User: The target is a CspA-family cold shock protein from Pedobacter: MKRIGKIINLNYALGIGEISDRNDQEIFFDIADISGVAEPNCTVQFEIEMKLQGLRAIKVIPIDSSN

The starting antibody Fv is: VH: QVQLVQSGAEVKKPGASVKVSCKASGYNFLKLIIHWVRQAPGQRLEWMGDIVPVVDDTGYNQKFKGRVTITRDTSASTAYMELSSLRSEDTAVYYCARLPHDDNPSWGQGTLVTVSS VL: DIVMTQSPLSLPVTPGEPASISCRSRQSLLRSNGYTYLAWYLQKPGQSPQLLIYKVSNRASGVPDRFSGSGSGTDFTLKISRVEAEDVGVYYCFQKHGWKHTFGGGTKLEIK

In silico complex, binder last:
């Protein structure tokens, strides 16, 4: 099931990003899992997967970019 | 460049509904987010809501929630904004817009909706 | 909702003179990522809004050097170093943080 969120934080040292949805619920993602360029405040579509560290966003795809 | 072309002006009676269309071209419609913004005469621009066509996801300004419905037709590359239970205070120009987080917005030409008895 | 307040509401300016427009938000627009998504739009009479400045201080493509933006936190300023006749219209600040978007009340710039 595809979901929508905005990137609210990117920690390049740890390789981890954070997405907030329309209800201000937050989920982490691995920056390596994004298709394209990760930018703060960028809207992304994503899916959810339960991993050992908890819920994670996967298949993260930027939308509404300038390109 | 993204181009947004809106339907023409409308005159409505109080209590009626209006549906304004916004046809997008020059970019993949499924990669857009379409916003709706209105401007009453002499008033500020006011954000009403948006749609993310790829997943049919919508968000609304709480001020309009319950009266505004934003939809899309992906085969027509068109978004729609419907406002119900119209009042004279709803007289405004209604814009659709692409408002990306970076620097390349696009605005429709605006659609005047006049609500009068 | 993040309330945006502009001043002045009306700004008559002699051509060639500078102009300055203030925008204040009720809460800080500084995100933890260090960015502020504050934009300035000009709406010329009878036209759709056009982007002048994004992310506080970046000029949009095709916008003359005489336009500049500055500010941080809750206080933001648009400056026009030398007003020209084509600059007349209503200026709006706009915040695009998260999923909610807010325009300021507008500042009408007039010649003379």
């Amino acid at each position: 099931m595809k979901r929508i969120g905005k990137i609210i934080n990117l920690n390049y040292a740890l390789g981890i990003g954070e997405i907030s949805d329309r209800n201000d619920q937050e989920i982490f993602f691995d920056i390596a899992d994004i298709s394209g360029v990760a930018e703060p405040n960028c809207t992304v579509q994503f899916e959810i997967e339960m991993k050992l560290q908890g819920l994670r966003a996967i298949k993260v795809i930027p939308i509404d970019s300038s390109n | 460049q993204v181009q947004l072309v809106q339907s023409g002006a409308e005159v409505k009676k109080p209590g009626a509904s209006v549906k304004v269309s916004c046809k997008a071209s020059g970019y993949n419609f499924l990669k857009l987010i379409i916003h709706w913004v209105r401007q009453a005469p002499g008033q500020r621009l006011e954000w009403m809501g948006d749609i993310v066509p790829v997943v049919d996801d919508t968000g609304y300004n709480q001020k309009f929630k319950g009266r505004v419905t934003i939809t899309r037709d992906t085969s027509a590359s068109t978004a729609y904004m419907e406002l119900s239970s119209l009042r004279s205070e709803d007289t405004a120009v209604y814009y659709c817009a692409r408002l990306p987080h970076d620097d390349n917005p696009s605005w429709g030409q605006g659609t005047l909706v006049t609500v009068s008895s | 909702d993040i309330v945006m307040t502009q001043s002045p509401l009306s700004l008559p300016v002699t051509p060639g003179e500078p102009a300055s427009i203030s925008c204040r938000s009720r809460q800080s627009l500084l995100r933890s990522n260090g960015y502020t998504y504050l934009a300035w739009y000009l709406q010329k009479p009878g036209q759709s809004p056009q982007l002048l400045i994004y992310k506080v201080s970046n000029r949009a493509s095709g916008v003359p050097d005489r336009f500049s933006g500055s500010g941080s936190g809750t206080d933001f300023t648009l400056k026009i170093s030398r007003v020209e006749a084509e600059d007349v219209g209503v200026y709006y600040c706009f915040q695009k943080h998260g999923w909610k978007h807010t325009f300021g009340g507008g500042t009408k710039l007039e010649i003379k």

Where do they meet?

Reply: Structures and outcomes here, including anything said about binding, come from computation rather than experiment. Numbering is sequential along each chain. The heavy chain covers target I4 and R22 and reaches the tail around D64, while the light chain lies against K6, P40 and N41.

User: What does a round with heavy R98H and light G98L do?

Reply: It ranks far worse than the start, which remains the incumbent. Heavy R98 in CDR-H3 forms a salt bridge with target D64 and hydrogen-bonds to the S65 backbone. The shorter, mostly neutral histidine does neither, and heavy Y27 and K31 also lose their bonds to the tail. Light L98 makes only glancing contacts. The lost bridge is a plausible cause, though this round cannot separate the mutations.

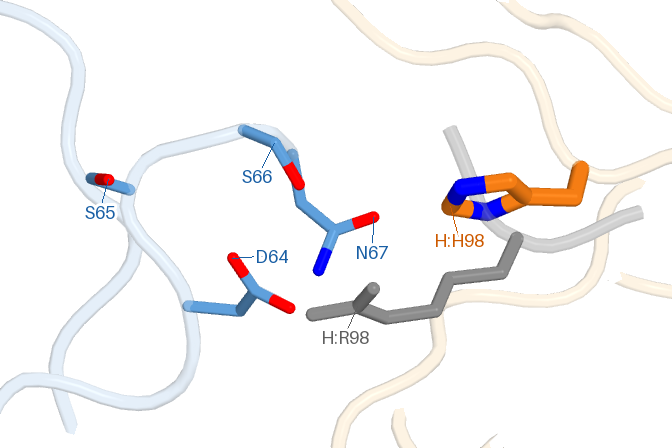
Heavy R98H beside target D64 and S65, with the old side chain gray, the new one orange and target residues blue. Each close-up shows one of several predicted models, with close polar atoms joined by dashes; some don't hold up in repeat predictions, and the text doesn't count them.

User: What about light R31L?

Reply: That ranks better and becomes the incumbent. In CDR-L1, arginine only grazes target I8, whereas leucine rests against P40, whose nonpolar ring probably suits it. Heavy T58 gains a hydrogen bond to target R22, heavy H101 switches its bond from E39 to the N41 backbone, and light Y37 picks up E39.

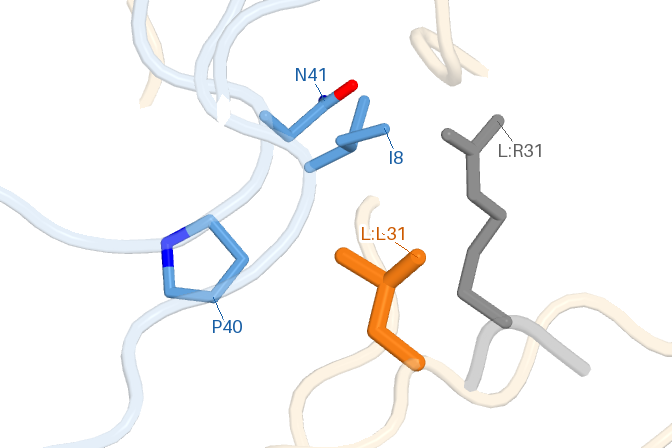
Light R31L with target I8, P40 and N41.

User: And heavy K31N with light Y35L?

Reply: The ranking is about level, so neither is kept. Heavy 31 in CDR-H1 bonds to target D64 backbone to backbone, which asparagine does just as lysine does. Light 35 in CDR-L1 only brushes target E39 either way.

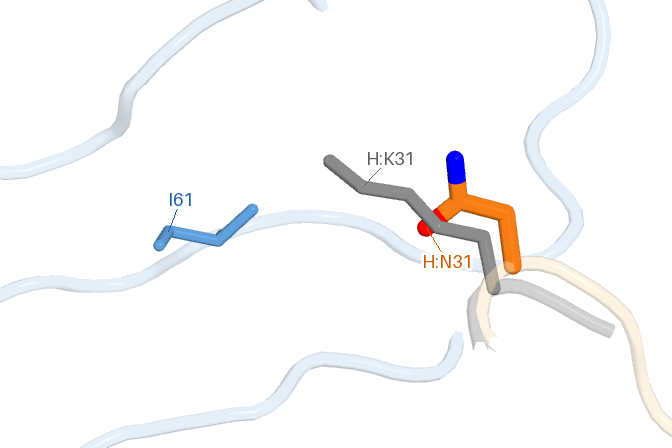
Heavy K31N near target I61.

User: How do heavy K31Y and heavy L32I fare?

Reply: They rank about the same, and the incumbent stays. Tyrosine preserves the backbone bond and adds packing on target I63, while heavy 32 remains peripheral. Heavy H101 gains a bond to target N41, but light L31 comes away from P40, so gains and losses may cancel.

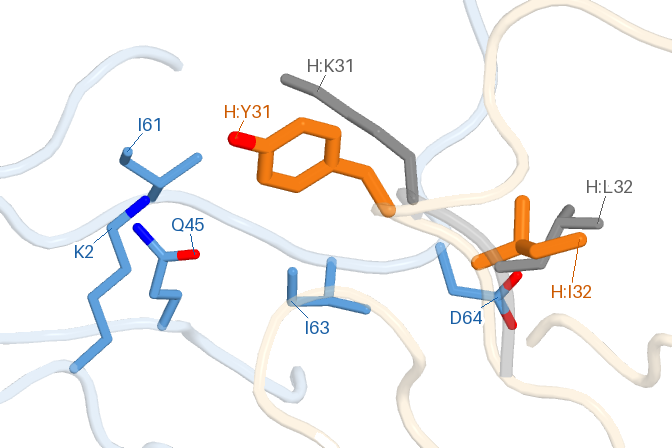
Heavy K31Y and L32I with target I63 and D64.

User: What happens with heavy Y27R, heavy V55E and light Y35L?

Reply: The trio ranks better, and all three carry forward. In CDR-H2, heavy E55 retains valine's contacts with target K2 and I4, and its longer, polar side chain adds a hydrogen bond to Q45. Heavy 27 in CDR-H1 trades a bond to the target S65 backbone for packing on N67. Light 35 still only skims E39. The glutamate is an appealing explanation, but no variant isolates it.

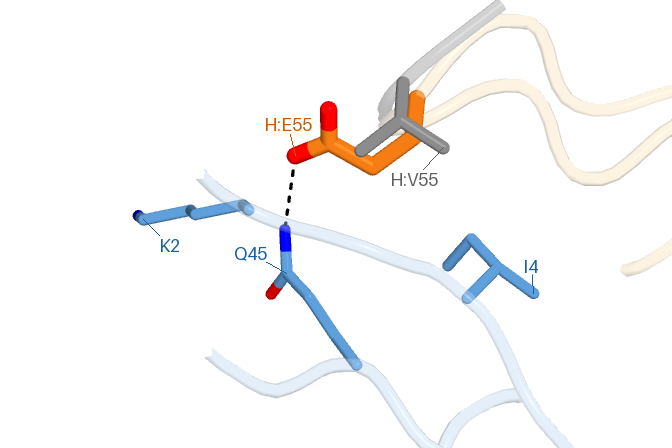
Heavy V55E with target K2, I4 and Q45.

User: Does heavy P100G matter?

Reply: The ranking hardly moves, and proline stays. Either residue at this CDR-H3 position only grazes target D64, so the ring appears to contribute little. Heavy R27 loses its packing on target N67 without evident cost.

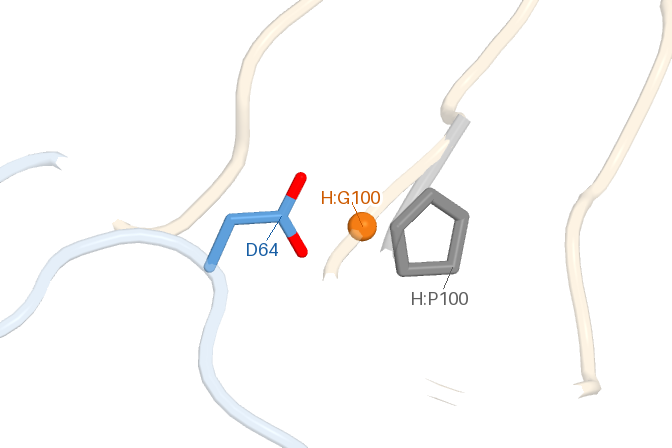
Heavy P100G beside target D64.

User: How about heavy T58P, heavy G59P and light Y37F?

Reply: This combination ranks far worse and is dropped. Heavy T58 in CDR-H2 has a backbone hydrogen bond to target R22 that disappears with proline, although P59 now leans on R22. In CDR-L1, phenylalanine still touches target N41 but lacks the hydroxyl that bonds to E39 and the P40 backbone. Heavy E55 also exchanges its Q45 bond for a salt bridge to R22. Lost hydrogen bonds or a constrained loop could be responsible; the mutations' shares are unresolved.

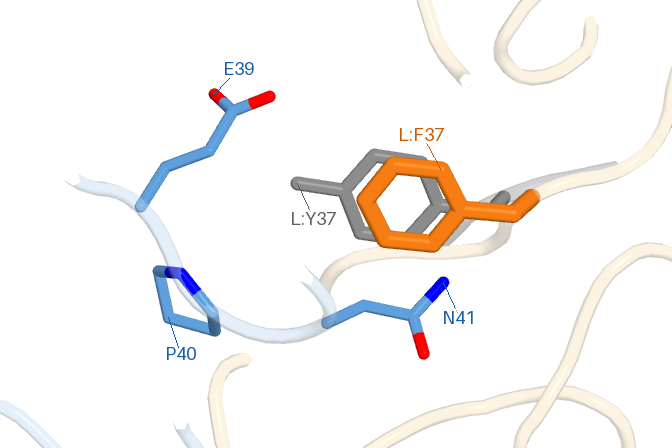
Light Y37F with target E39, P40 and N41.

User: What does heavy R98Y do?

Reply: It ranks worse, so arginine stays. Tyrosine is large but uncharged and cannot form the salt bridge with target D64. The backbone bonds from heavy K31 and I33 to D64 vanish too, suggesting that arginine holds the tail where CDR-H1 can engage it.

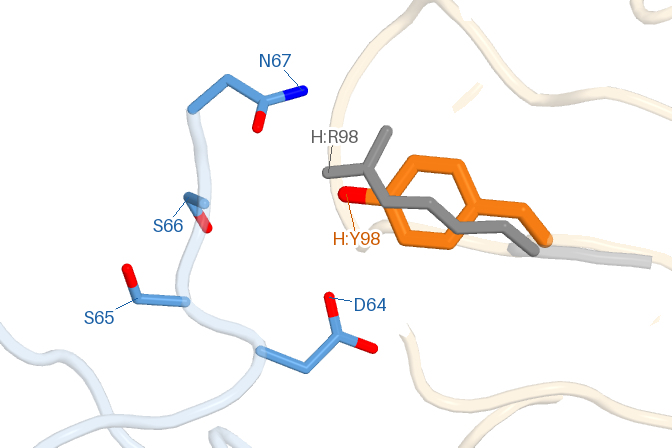
Heavy R98Y with target D64 through N67.

User: And heavy D102N with light G98L?

Reply: The pair ranks better and gives a new incumbent. In CDR-H3, aspartate only brushes target S66, while neutral asparagine hydrogen-bonds to E39, an acid that aspartate would tend to repel. In CDR-L3, leucine keeps glycine's backbone bond to target N41 and adds packing on I8 and N41. Heavy H101 also gains a bond to N41. Either mutation could contribute.

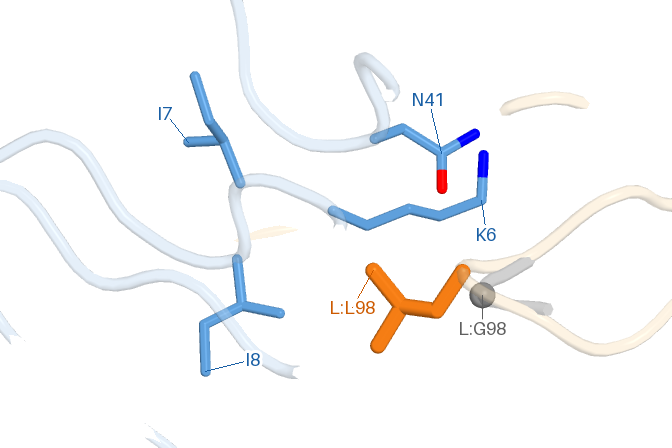
Light G98L with target I8 and N41.

User: What comes of heavy H101N?

Reply: It ranks roughly level and is not adopted. Asparagine reproduces this CDR-H3 histidine's packing on target N41 and its bonds to that residue's side chain and backbone. Hydrogen bonding seems to matter more here than the ring.

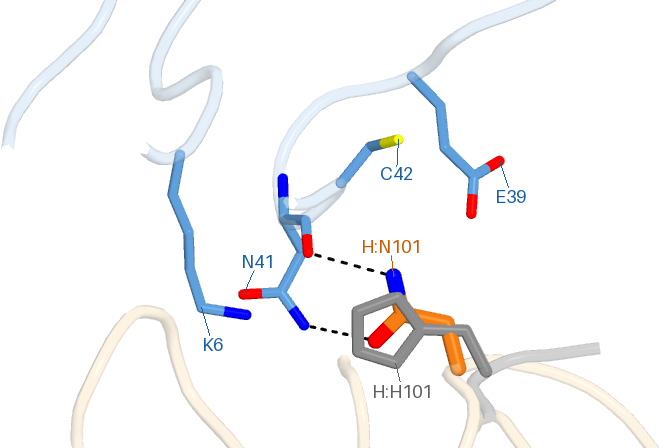
Heavy H101N with target E39, N41 and C42.

User: And light L98N?

Reply: This one ranks worse, leaving leucine in place. The backbone bond to target N41 survives, but packing on I8 and N41 goes, as does light W99's bond to the S20 backbone. A similarly sized polar side chain is apparently a poor partner for nonpolar I8.

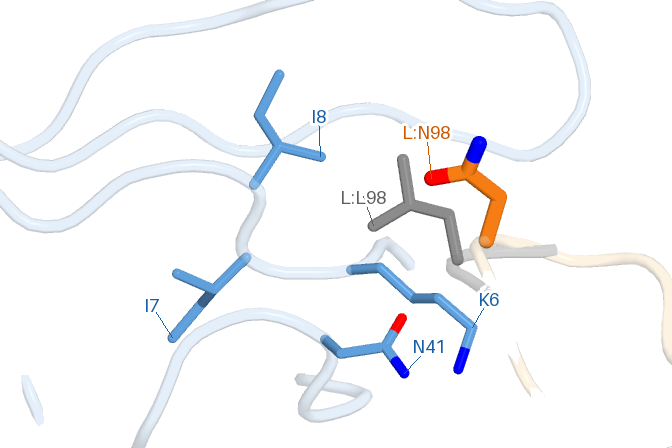
Light L98N with target I8 and N41.

User: What about heavy P100G together with light L98G?

Reply: Together they rank worse, and the incumbent holds. Heavy 100 stays marginal at target D64, but light G98 has no side chain to cover I8 and N41. Heavy H101 and N102 also lose their bonds to N41 and E39. Since P100G alone is neutral on an earlier incumbent, losing leucine is the likelier cause.

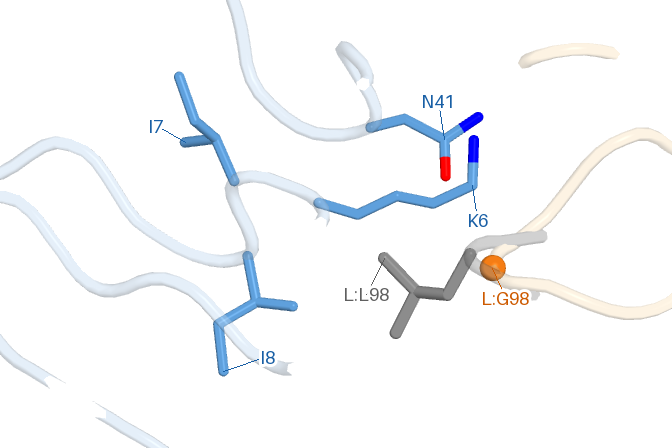
Light L98G with target I8 and N41.

User: How does heavy R27H compare?

Reply: It ranks about the same, so R27 remains. In this incumbent arginine only grazes target N67, and histidine makes no lasting contact, so little seems to be at stake.

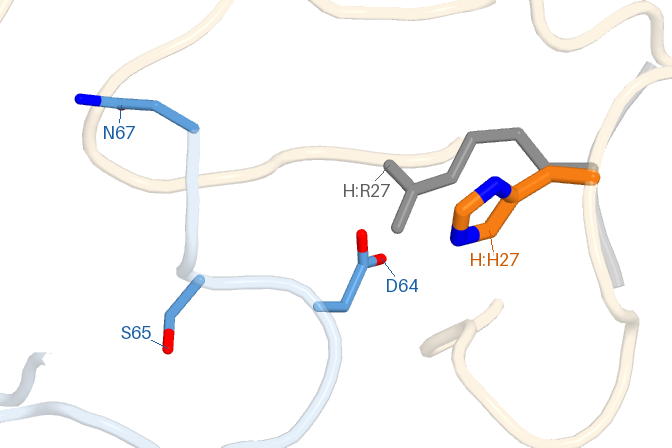
Heavy R27H near target D64, S65 and N67.

User: What about heavy R98I with light K96N?

Reply: The result ranks far worse, and neither is kept. Isoleucine loses the salt bridge and all steady target contact, and heavy K31 and I33 again let go of D64. Light 96 in CDR-L3 keeps its backbone bond to target N41. That pattern points toward heavy R98I, though K96N is untested alone.

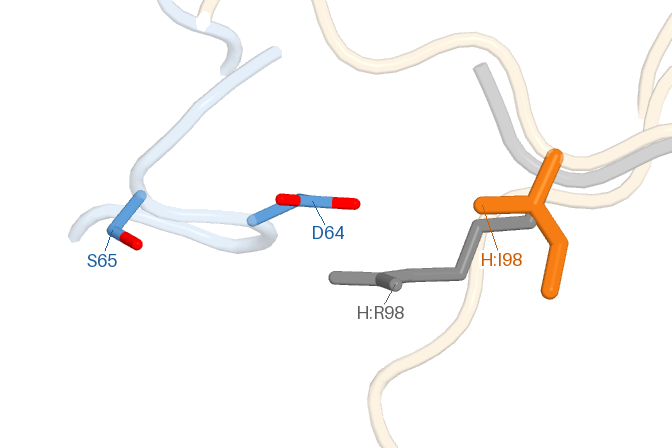
Heavy R98I with target D64 and S65.

User: And heavy V54I?

Reply: The ranking is essentially unchanged, and valine stays. Both side chains in CDR-H2 only skim target I4, Q45 and I63, so the extra carbon apparently finds nothing to fill.

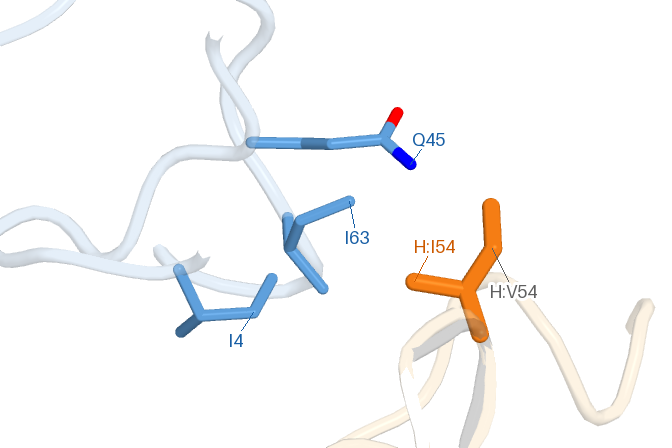
Heavy V54I with target I4, Q45 and I63.

User: Which design is best overall?

Reply: The incumbent carrying heavy Y27R, V55E and D102N with light R31L, Y35L and G98L. It ranks far better than the start, with a confidently predicted interface: VH: QVQLVQSGAEVKKPGASVKVSCKASGRNFLKLIIHWVRQAPGQRLEWMGDIVPVEDDTGYNQKFKGRVTITRDTSASTAYMELSSLRSEDTAVYYCARLPHNDNPSWGQGTLVTVSS VL: DIVMTQSPLSLPVTPGEPASISCRSRQSLLLSNGLTYLAWYLQKPGQSPQLLIYKVSNRASGVPDRFSGSGSGTDFTLKISRVEAEDVGVYYCFQKHLWKHTFGGGTKLEIK

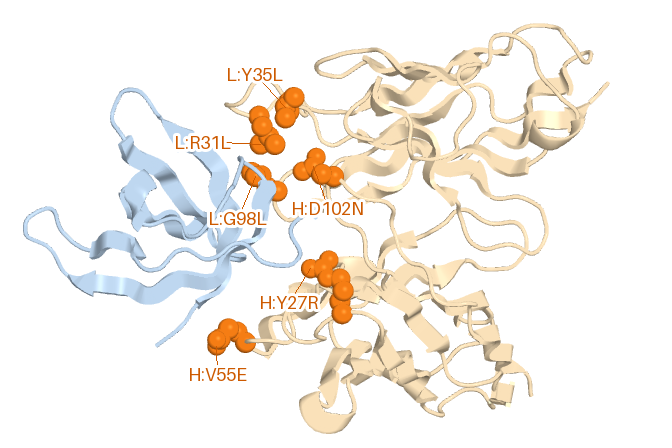
The final complex, with the target pale blue, the binder pale orange and side chains that differ from the start as orange spheres.

User: What does this target want from a binder?

Reply: The predictions favor arginine at heavy 98 opposite target D64, supported by backbone bonds from heavy 31 and 33. They favor leucine at light 31 against P40 and at light 98 against I8 and N41. Target N41 suits a hydrogen-bonding residue at heavy 101, either histidine or asparagine.

Less firmly, since these positions change only in combinations, they favor light Y37 and heavy N102 bonding to target E39, and heavy E55 reaching Q45. Heavy D50 and D57 pair with target R22, and light W99 covers G5, K6 and R22, though none of these three is varied. Heavy 27, 31, 54 and 100 tolerate the substitutions tried.

The predictions argue against replacing heavy R98, putting asparagine or glycine at light 98, or combining prolines at heavy 58 and 59 with loss of the light Y37 hydroxyl.